Designing a nanobody against a Rhodoblastus acyl-CoA-binding protein

The target is an acyl-CoA-binding protein from an unclassified Rhodoblastus, possibly a single domain of it.

Target sequence: MDEIARHFDEVVARIKALPANGPAQPSNELKLALYGLFRQARDGDVHGDKPGVFDLVGKFKYDAWARNRGMSKDEAMRAYVALAESFARDHGVTL

Starting nanobody, numbered sequentially along the chain: QVQLVESGGGLVQPGGSLRLSCAASGFTLSSYPVNWYRQVPGQGLEWVTSIISEDITFYADSVKGRFTVSRDNPKSTVSLQMNSLKPEDTGVYYCMAYNVLVTDFEHWGQGTQVTVSS

The two are predicted to dock like this:
């Protein structure tokens, strides 16, 4: 596992481990942006049918992923880490 | 009517520079993430760079160190400074603005041609 993939995995785990009732919870906007980069990093470019109007959460997730089309997996890993670390700095959180 | 317009494309020699601009009508770009893509002959659409805020930018490995994306909030524009241009950078460049919290919200420009040739 190369260094960027290892660091990405660590940061993903730390973001998921943030206390749900803590003062440093990502906004919904940031959660979706991080989700989209996570999917691009793991699964590459968006694929599959776009969810319909009655699956609003699915539509948000699909769109969040789709906005990263064309990024390589490594580029998406670096972008995820950069975005998560920016959030952490803004909130005084250690990742 | 929401519109994005790219400008600044043209013909340059290898090693040259161009500055692309993305301007919005019908809304203010200052609050929206913007992606730049390029359509390279013989390949699919390629992601080039993104700007989430003035401080948060991402670059494709192929352009890192040569291209700089920036936002001019007073002018409601996003610029792409392209230095040390290579023939491989030839293509049609598109800007796209989106809102993370609005489904089916992606606005694309019509593109601007960049040709890098000796």
């Amino acid at each position: 596992m190369d260094e960027i993939a290892r660091h990405f995995d660590e940061v993903v785990a730390r973001i998921k481990a943030l206390p749900a009732n803590g003062p440093a919870q990502p906004s919904n906007e940031l959660k979706l942006a991080l989700y989209g980069l996570f999917r691009q990093a793991r699964d590459g470019d968006v694929h599959g049918d776009k969810p319909g109007v009655f699956d609003l959460v699915g539509k948000f997730k699909y769109d969040a992923w789709a906005r990263n089309r064309g990024m390589s997996k490594d580029e998406a890993m670096r972008a995820y880490v950069a975005l998560a670390e920016s959030f952490a700095r803004d909130h005084g959180v250690t990742l | 009517q929401v519109q994005l317009v790219e400008s600044g494309g043209g013909l340059v020699q290898p090693g040259g520079s161009l500055r692309l601009s993305c301007a919005a009508s019908g809304f203010t770009l200052s609050s929206y993430p913007v992606n730049w893509y390029r359509q390279v002959p013989g390949q699919g659409l390629e992601w080039v760079t993104s700007i989430i805020s003035e401080d948060i930018t991402f670059y494709a490995d192929s352009v890192k160190g040569r291209f700089t994306v920036s936002r001019d909030n007073p002018k409601s524009t996003v610029s792409l400074q392209m230095n040390s241009l290579k023939p491989e950078d030839t293509g049609v460049y598109y800007c796209m603005a989106y809102n993370v919290l609005v489904t089916d919200f992606e606005h694309w420009g019509q593109g601007t041609q960049v040709t890098v040739s000796s």

All structures and binding effects here come from computation rather than measurement.

Problem: In round 1, with the starting nanobody as the baseline, what does F58->R in CDR2 do?

Solution: Predicted affinity decreases sharply. F58 rests against the target's helical A79, whereas the arginine variant has no reliable pose. A positive charge probably suits this nonpolar spot poorly, especially near the target's R78.

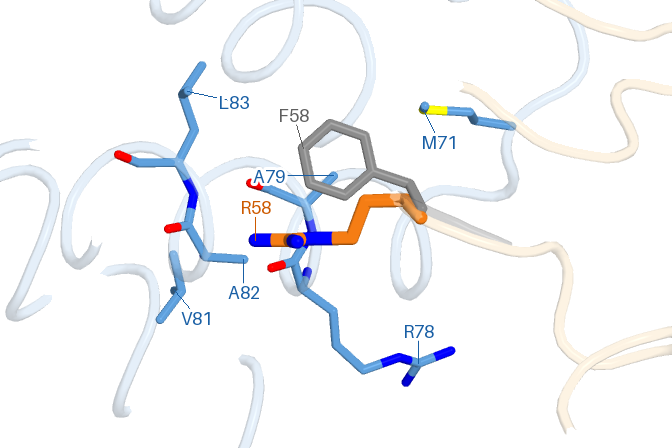
F58->R overlaid on the earlier pose near target R78, A79 and L83, with the old side chain gray, the new one orange and the target's residues blue. In every panel, a dashed line is a polar contact in that particular model; the text follows the consensus of the predictions, so the two can differ.

Problem: Round 2 tries F58->W. How does a larger aromatic ring fare?

Solution: Computed binding goes down. Tryptophan keeps the contact with target A79 and also reaches L37, M71 and L83, but the binder's E106 loses its salt bridge to target R67. The bulk may shift the nanobody at a cost elsewhere, so the baseline keeps F58.

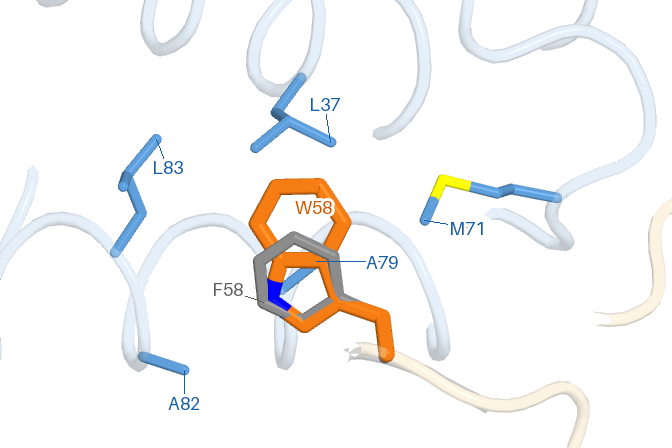
F58->W with target L37, M71, A79 and L83.

Problem: What happens in round 3, when T103->P puts a proline in CDR3?

Solution: The variant ranks lower and is dropped. Threonine lies against target K59 and F60, while proline touches only F60. The binder's I52 and F58 gain contacts with target L83 and M71 respectively, but its framework Y37 loses a hydrogen bond to the backbone of target R67. The rigid ring may slightly alter how the loop sits.

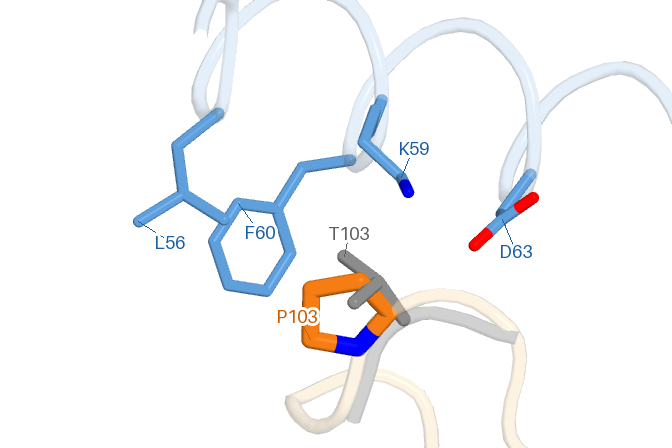
T103->P beside target K59, F60 and D63.

Problem: Round 4 pairs Y98->H with V100->A, both in CDR3. What is the effect?

Solution: The predicted effect is strongly negative, and no dependable pose emerges. In the baseline, Y98 leans on target R67, and V100 on E29 and L32. Both replacements are smaller and plausibly cover less surface, though their effects cannot be separated.

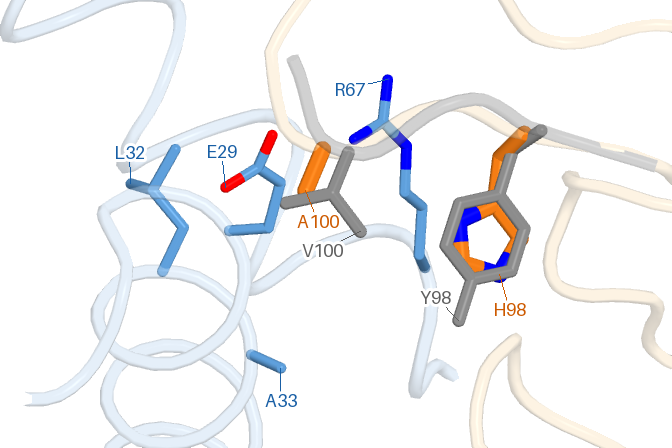
Y98->H and V100->A with target E29, L32, A33 and R67.

Problem: How does the design respond in round 5 to I52->Y in CDR2 together with V100->Y in CDR3?

Solution: Predicted affinity increases, and this variant becomes the baseline. I52 has no consistent partner, whereas Y52 hydrogen-bonds to target N68 and touches L83. Y100 keeps valine's contacts with target E29 and L32 and extends to A33 and A64. The binder's F58 also picks up target A82. Small alanines probably leave room for a broad ring at position 100, but neither tyrosine can take the credit alone.

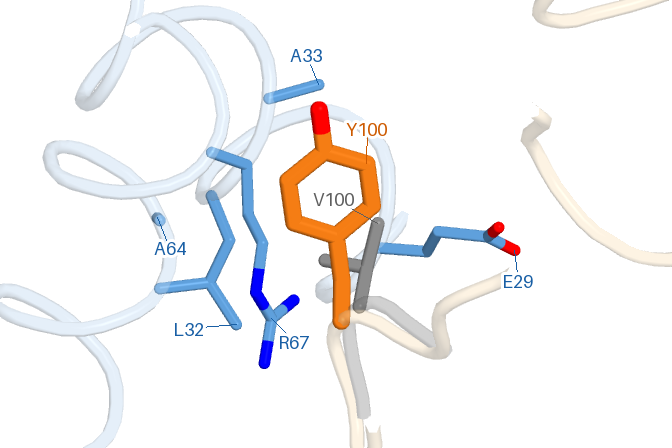
V100->Y among target E29, L32, A33, A64 and R67.

Problem: Round 6 makes Y100->L and E106->D in CDR3. How does this compare with the two-tyrosine baseline?

Solution: It ranks far lower. Leucine touches the same target residues as tyrosine, and the shorter D106 keeps the salt bridge to target R67, though it no longer lies against that residue. The binder's M96 now meets R67, but hydrogen bonds vanish between binder Y52 and target N68, and from the backbones of binder D104 and F105 to target D63 and R67. Either mutation might unsettle the loop, so both are discarded.

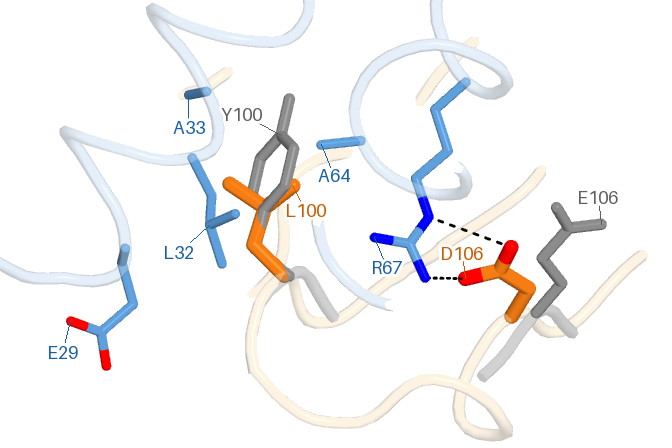
Y100->L and E106->D with target L32, A33, A64 and R67.

Problem: What follows from Y98->I combined with D104->E, both in CDR3, in round 7?

Solution: Computed binding falls steeply, leaving no trustworthy pose. Baseline D104 forms salt bridges with target K50 and K59, and its backbone hydrogen-bonds to the like-charged D63. Glutamate keeps the charge but may carry it too far, while isoleucine removes the ring beside target R67. Either could be responsible.

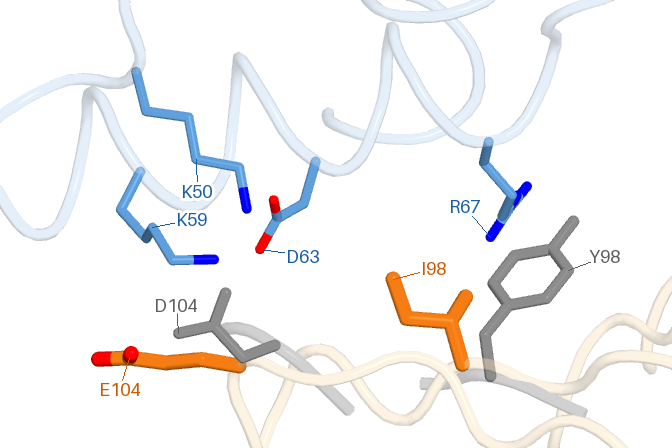
Y98->I and D104->E near target K50, K59, D63 and R67.

Problem: Round 8 repeats T103->P, now with Y52 and Y100 present. What does proline do here?

Solution: Predicted affinity is essentially unchanged, and the baseline keeps threonine. This time proline holds both target K59 and F60, although the binder's Y52 loses its hydrogen bond to target N68. Comparison with round 3 suggests that proline's cost depends on the rest of the binder.

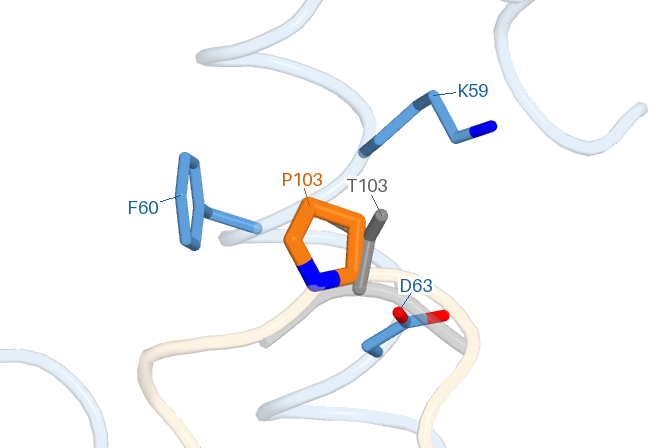
T103->P with target K59, F60 and D63.

Problem: In round 9, what does Y100->S in CDR3 do?

Solution: Predicted affinity drops heavily, and the variant cannot be placed with confidence. A small polar serine presumably cannot cover target E29, L32, A33 and A64 as the ring does. Because this mutation comes alone, it shows that position 100 matters in its own right.

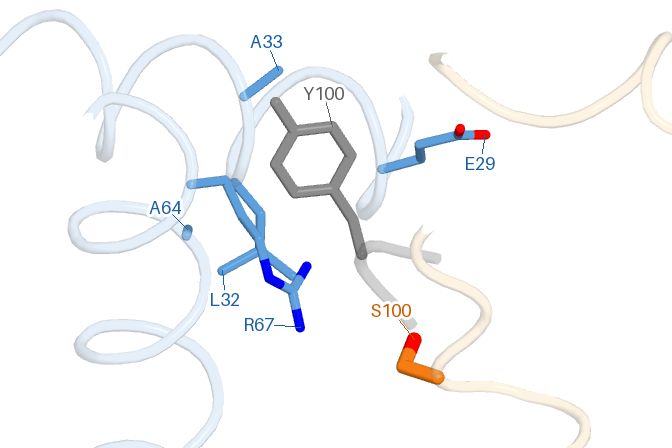
Y100->S overlaid on the earlier pose among target E29, L32, A33 and A64.

Problem: Round 10 combines N35->G in CDR1 with F105->E in CDR3. Where does the variant rank?

Solution: Far below the baseline, with no convincing pose. N35 hydrogen-bonds to the backbone of target R67, which glycine has no side chain to do. F105 bonds to R67 through its own backbone, which glutamate could retain in principle, but losing the ring may disturb the loop. The blame cannot be divided.

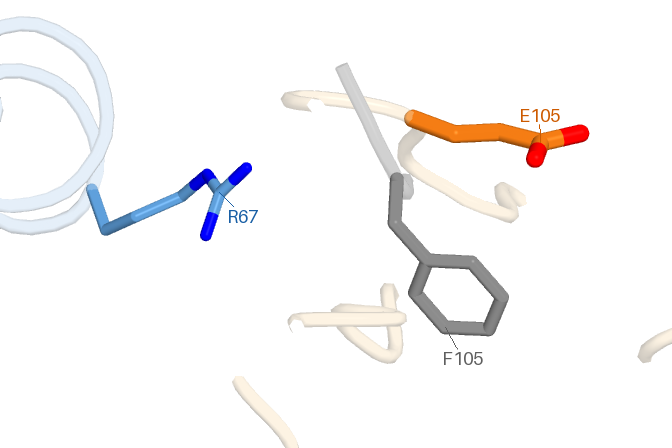
F105->E overlaid on the earlier pose beside target R67.

Problem: What is the effect of Y98->N alone, in CDR3, in round 11?

Solution: The predicted effect is large and negative. Asparagine still touches target R67, as the binder's Y100 now does too, and binder Y37 gains a hydrogen bond to the backbone of target R69. However, binder N35 loses its bond to the R67 backbone. A tyrosine ring can lie flat along an arginine and may hold it in place, which would also fit the histidine and isoleucine variants.

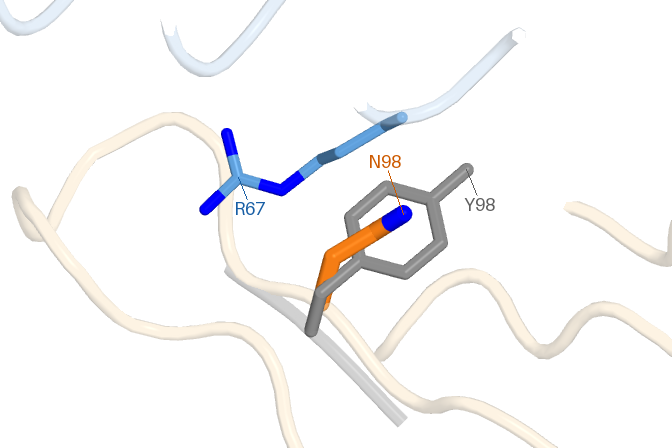
Y98->N next to target R67.

Problem: Round 12 introduces L101->V and D104->V in CDR3. How does computed binding respond?

Solution: It goes down a long way, and the pose is uncertain. Valine at 104 cannot form salt bridges with target K50 and K59, and valine at 101 has less reach than the leucine lying against target N28 and E29. The lost charge is a likely contributor, but this pair does not isolate it.

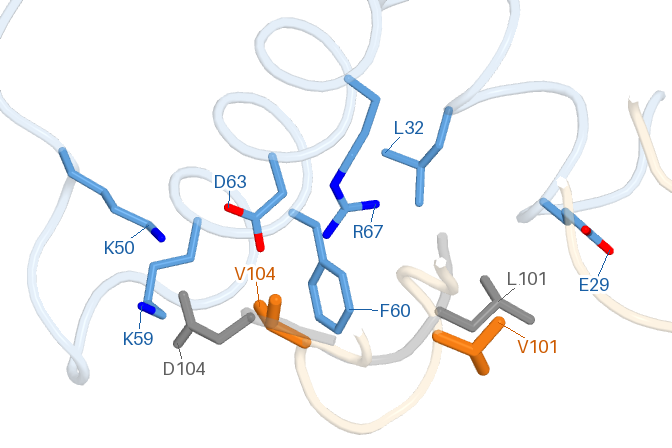
L101->V and D104->V overlaid on the earlier pose near target E29, L32, K50 and K59.

Problem: What happens when V102->E adds a charge to CDR3 in round 13?

Solution: The ranking hardly moves, so V102 stays. Valine only grazes target F60 and R67, and glutamate brushes those and D63 just as lightly. The side chain probably sits at the edge of the interface, where water can accommodate a charge.

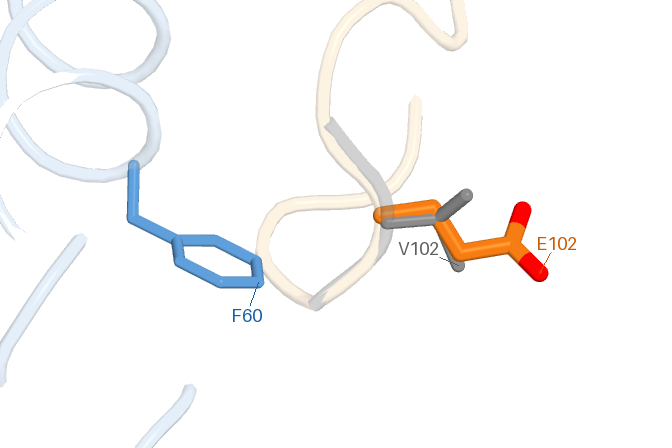
V102->E near target F60.

Problem: Round 14 takes L101->V by itself. What does this CDR3 mutation do?

Solution: Predicted affinity decreases, though less than with the pair in round 12, which suggests D104->V adds its own cost there. Valine still meets target N28 and E29, while the binder's Y52 loses its bond to target N68. That bond also disappears without penalty in round 8, so the contacts do not clearly explain the decline. Leucine stays, perhaps fitting more snugly.

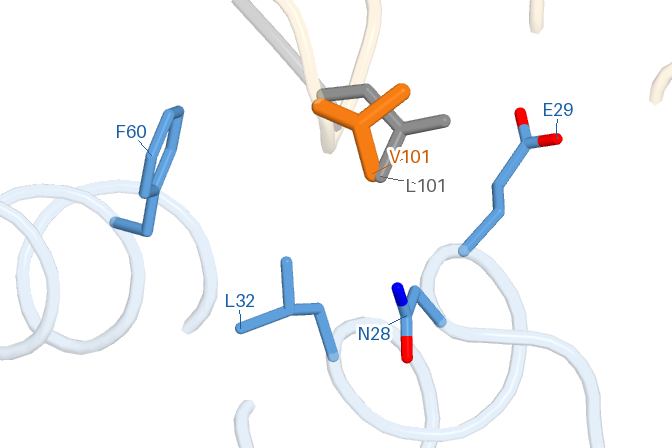
L101->V with target N28, E29, L32 and F60.

Problem: In round 15, how do D104->E and E106->W in CDR3 fare together?

Solution: The variant ranks much lower and has no credible pose. Tryptophan gives up the salt bridge from E106 to target R67, and glutamate lengthens the side chain facing target K50 and K59. D104->E also appears in round 7, but always with another mutation, so its own effect remains uncertain.

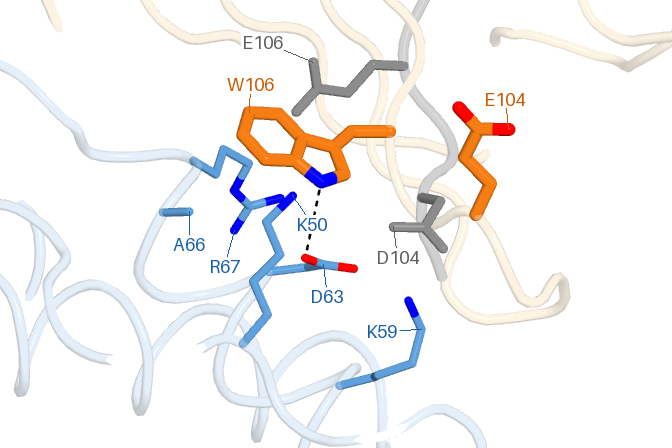
D104->E and E106->W near target K50, K59, D63 and R67.

Problem: Round 16 tries F58->V in CDR2. What does a smaller nonpolar side chain do?

Solution: Computed binding goes up, and the mutation joins the baseline. F58 touches target A79 and A82; valine keeps only A79, while the binder's I56 takes up A82. Binder Y52 again loses its bond to target N68. A compact side chain may let CDR2 settle against this helix, consistent with the losses for the larger arginine and tryptophan.

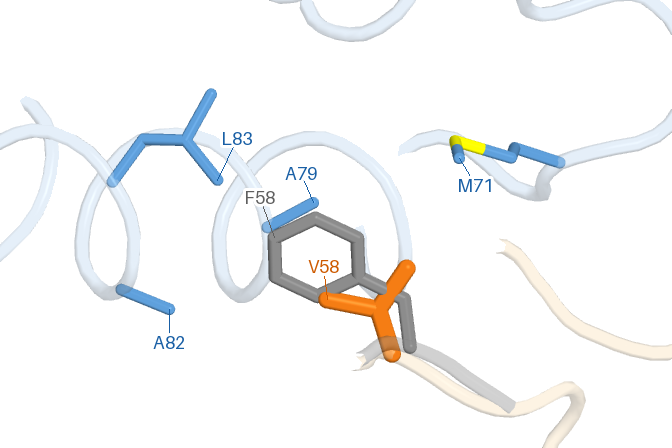
F58->V with target M71, A79, A82 and L83.

This is the best design overall. It carries I52->Y, F58->V and V100->Y, ranks far higher than the starting nanobody, and has a confidently predicted interface.

Final sequence: QVQLVESGGGLVQPGGSLRLSCAASGFTLSSYPVNWYRQVPGQGLEWVTSIYSEDITVYADSVKGRFTVSRDNPKSTVSLQMNSLKPEDTGVYYCMAYNYLVTDFEHWGQGTQVTVSS

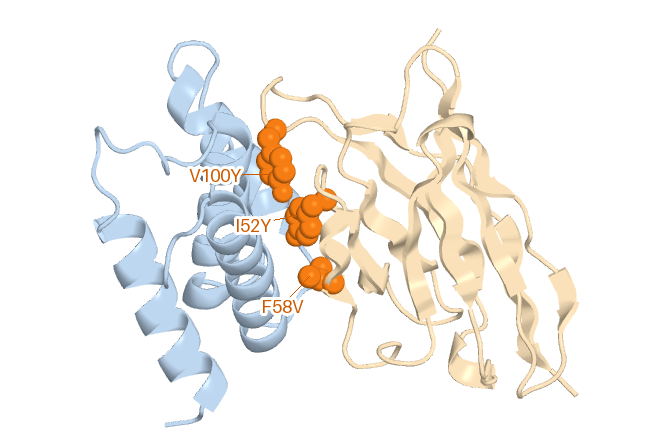
The final complex, with the target pale blue, the binder pale orange and the side chains that differ from the start as orange spheres.

The predictions favor a binder that surrounds target R67, with the ring of Y98 against it, the acidic E106 pairing with its charge, and hydrogen bonds from N35 and the F105 backbone. They also favor keeping the short acid D104 between target K50 and K59, although positions 35, 104, 105 and 106 are only tested in paired mutations.

Across target E29, L32, A33 and A64, the preferred side chain is a broad tyrosine at binder position 100, with leucine at 101 against target N28 and E29. The target helix bearing A79, A82 and L83 suits nonpolar contact from the binder's Y52, I56 and compact V58, while Y52's hydrogen bond to target N68 appears dispensable. The final model also has binder S53 hydrogen-bonded to target E29, framework W47 against target G70, M71 and E75, and framework D61 paired with target R78, none of them tested by mutation.

Binder position 102 tolerates a negative charge, and 103 accepts proline only in some settings. The predictions argue against arginine or tryptophan at 58, smaller side chains at 98, 100 or 101, and mutations that disturb the hydrogen bonds and salt bridges around target R67, K50 and K59.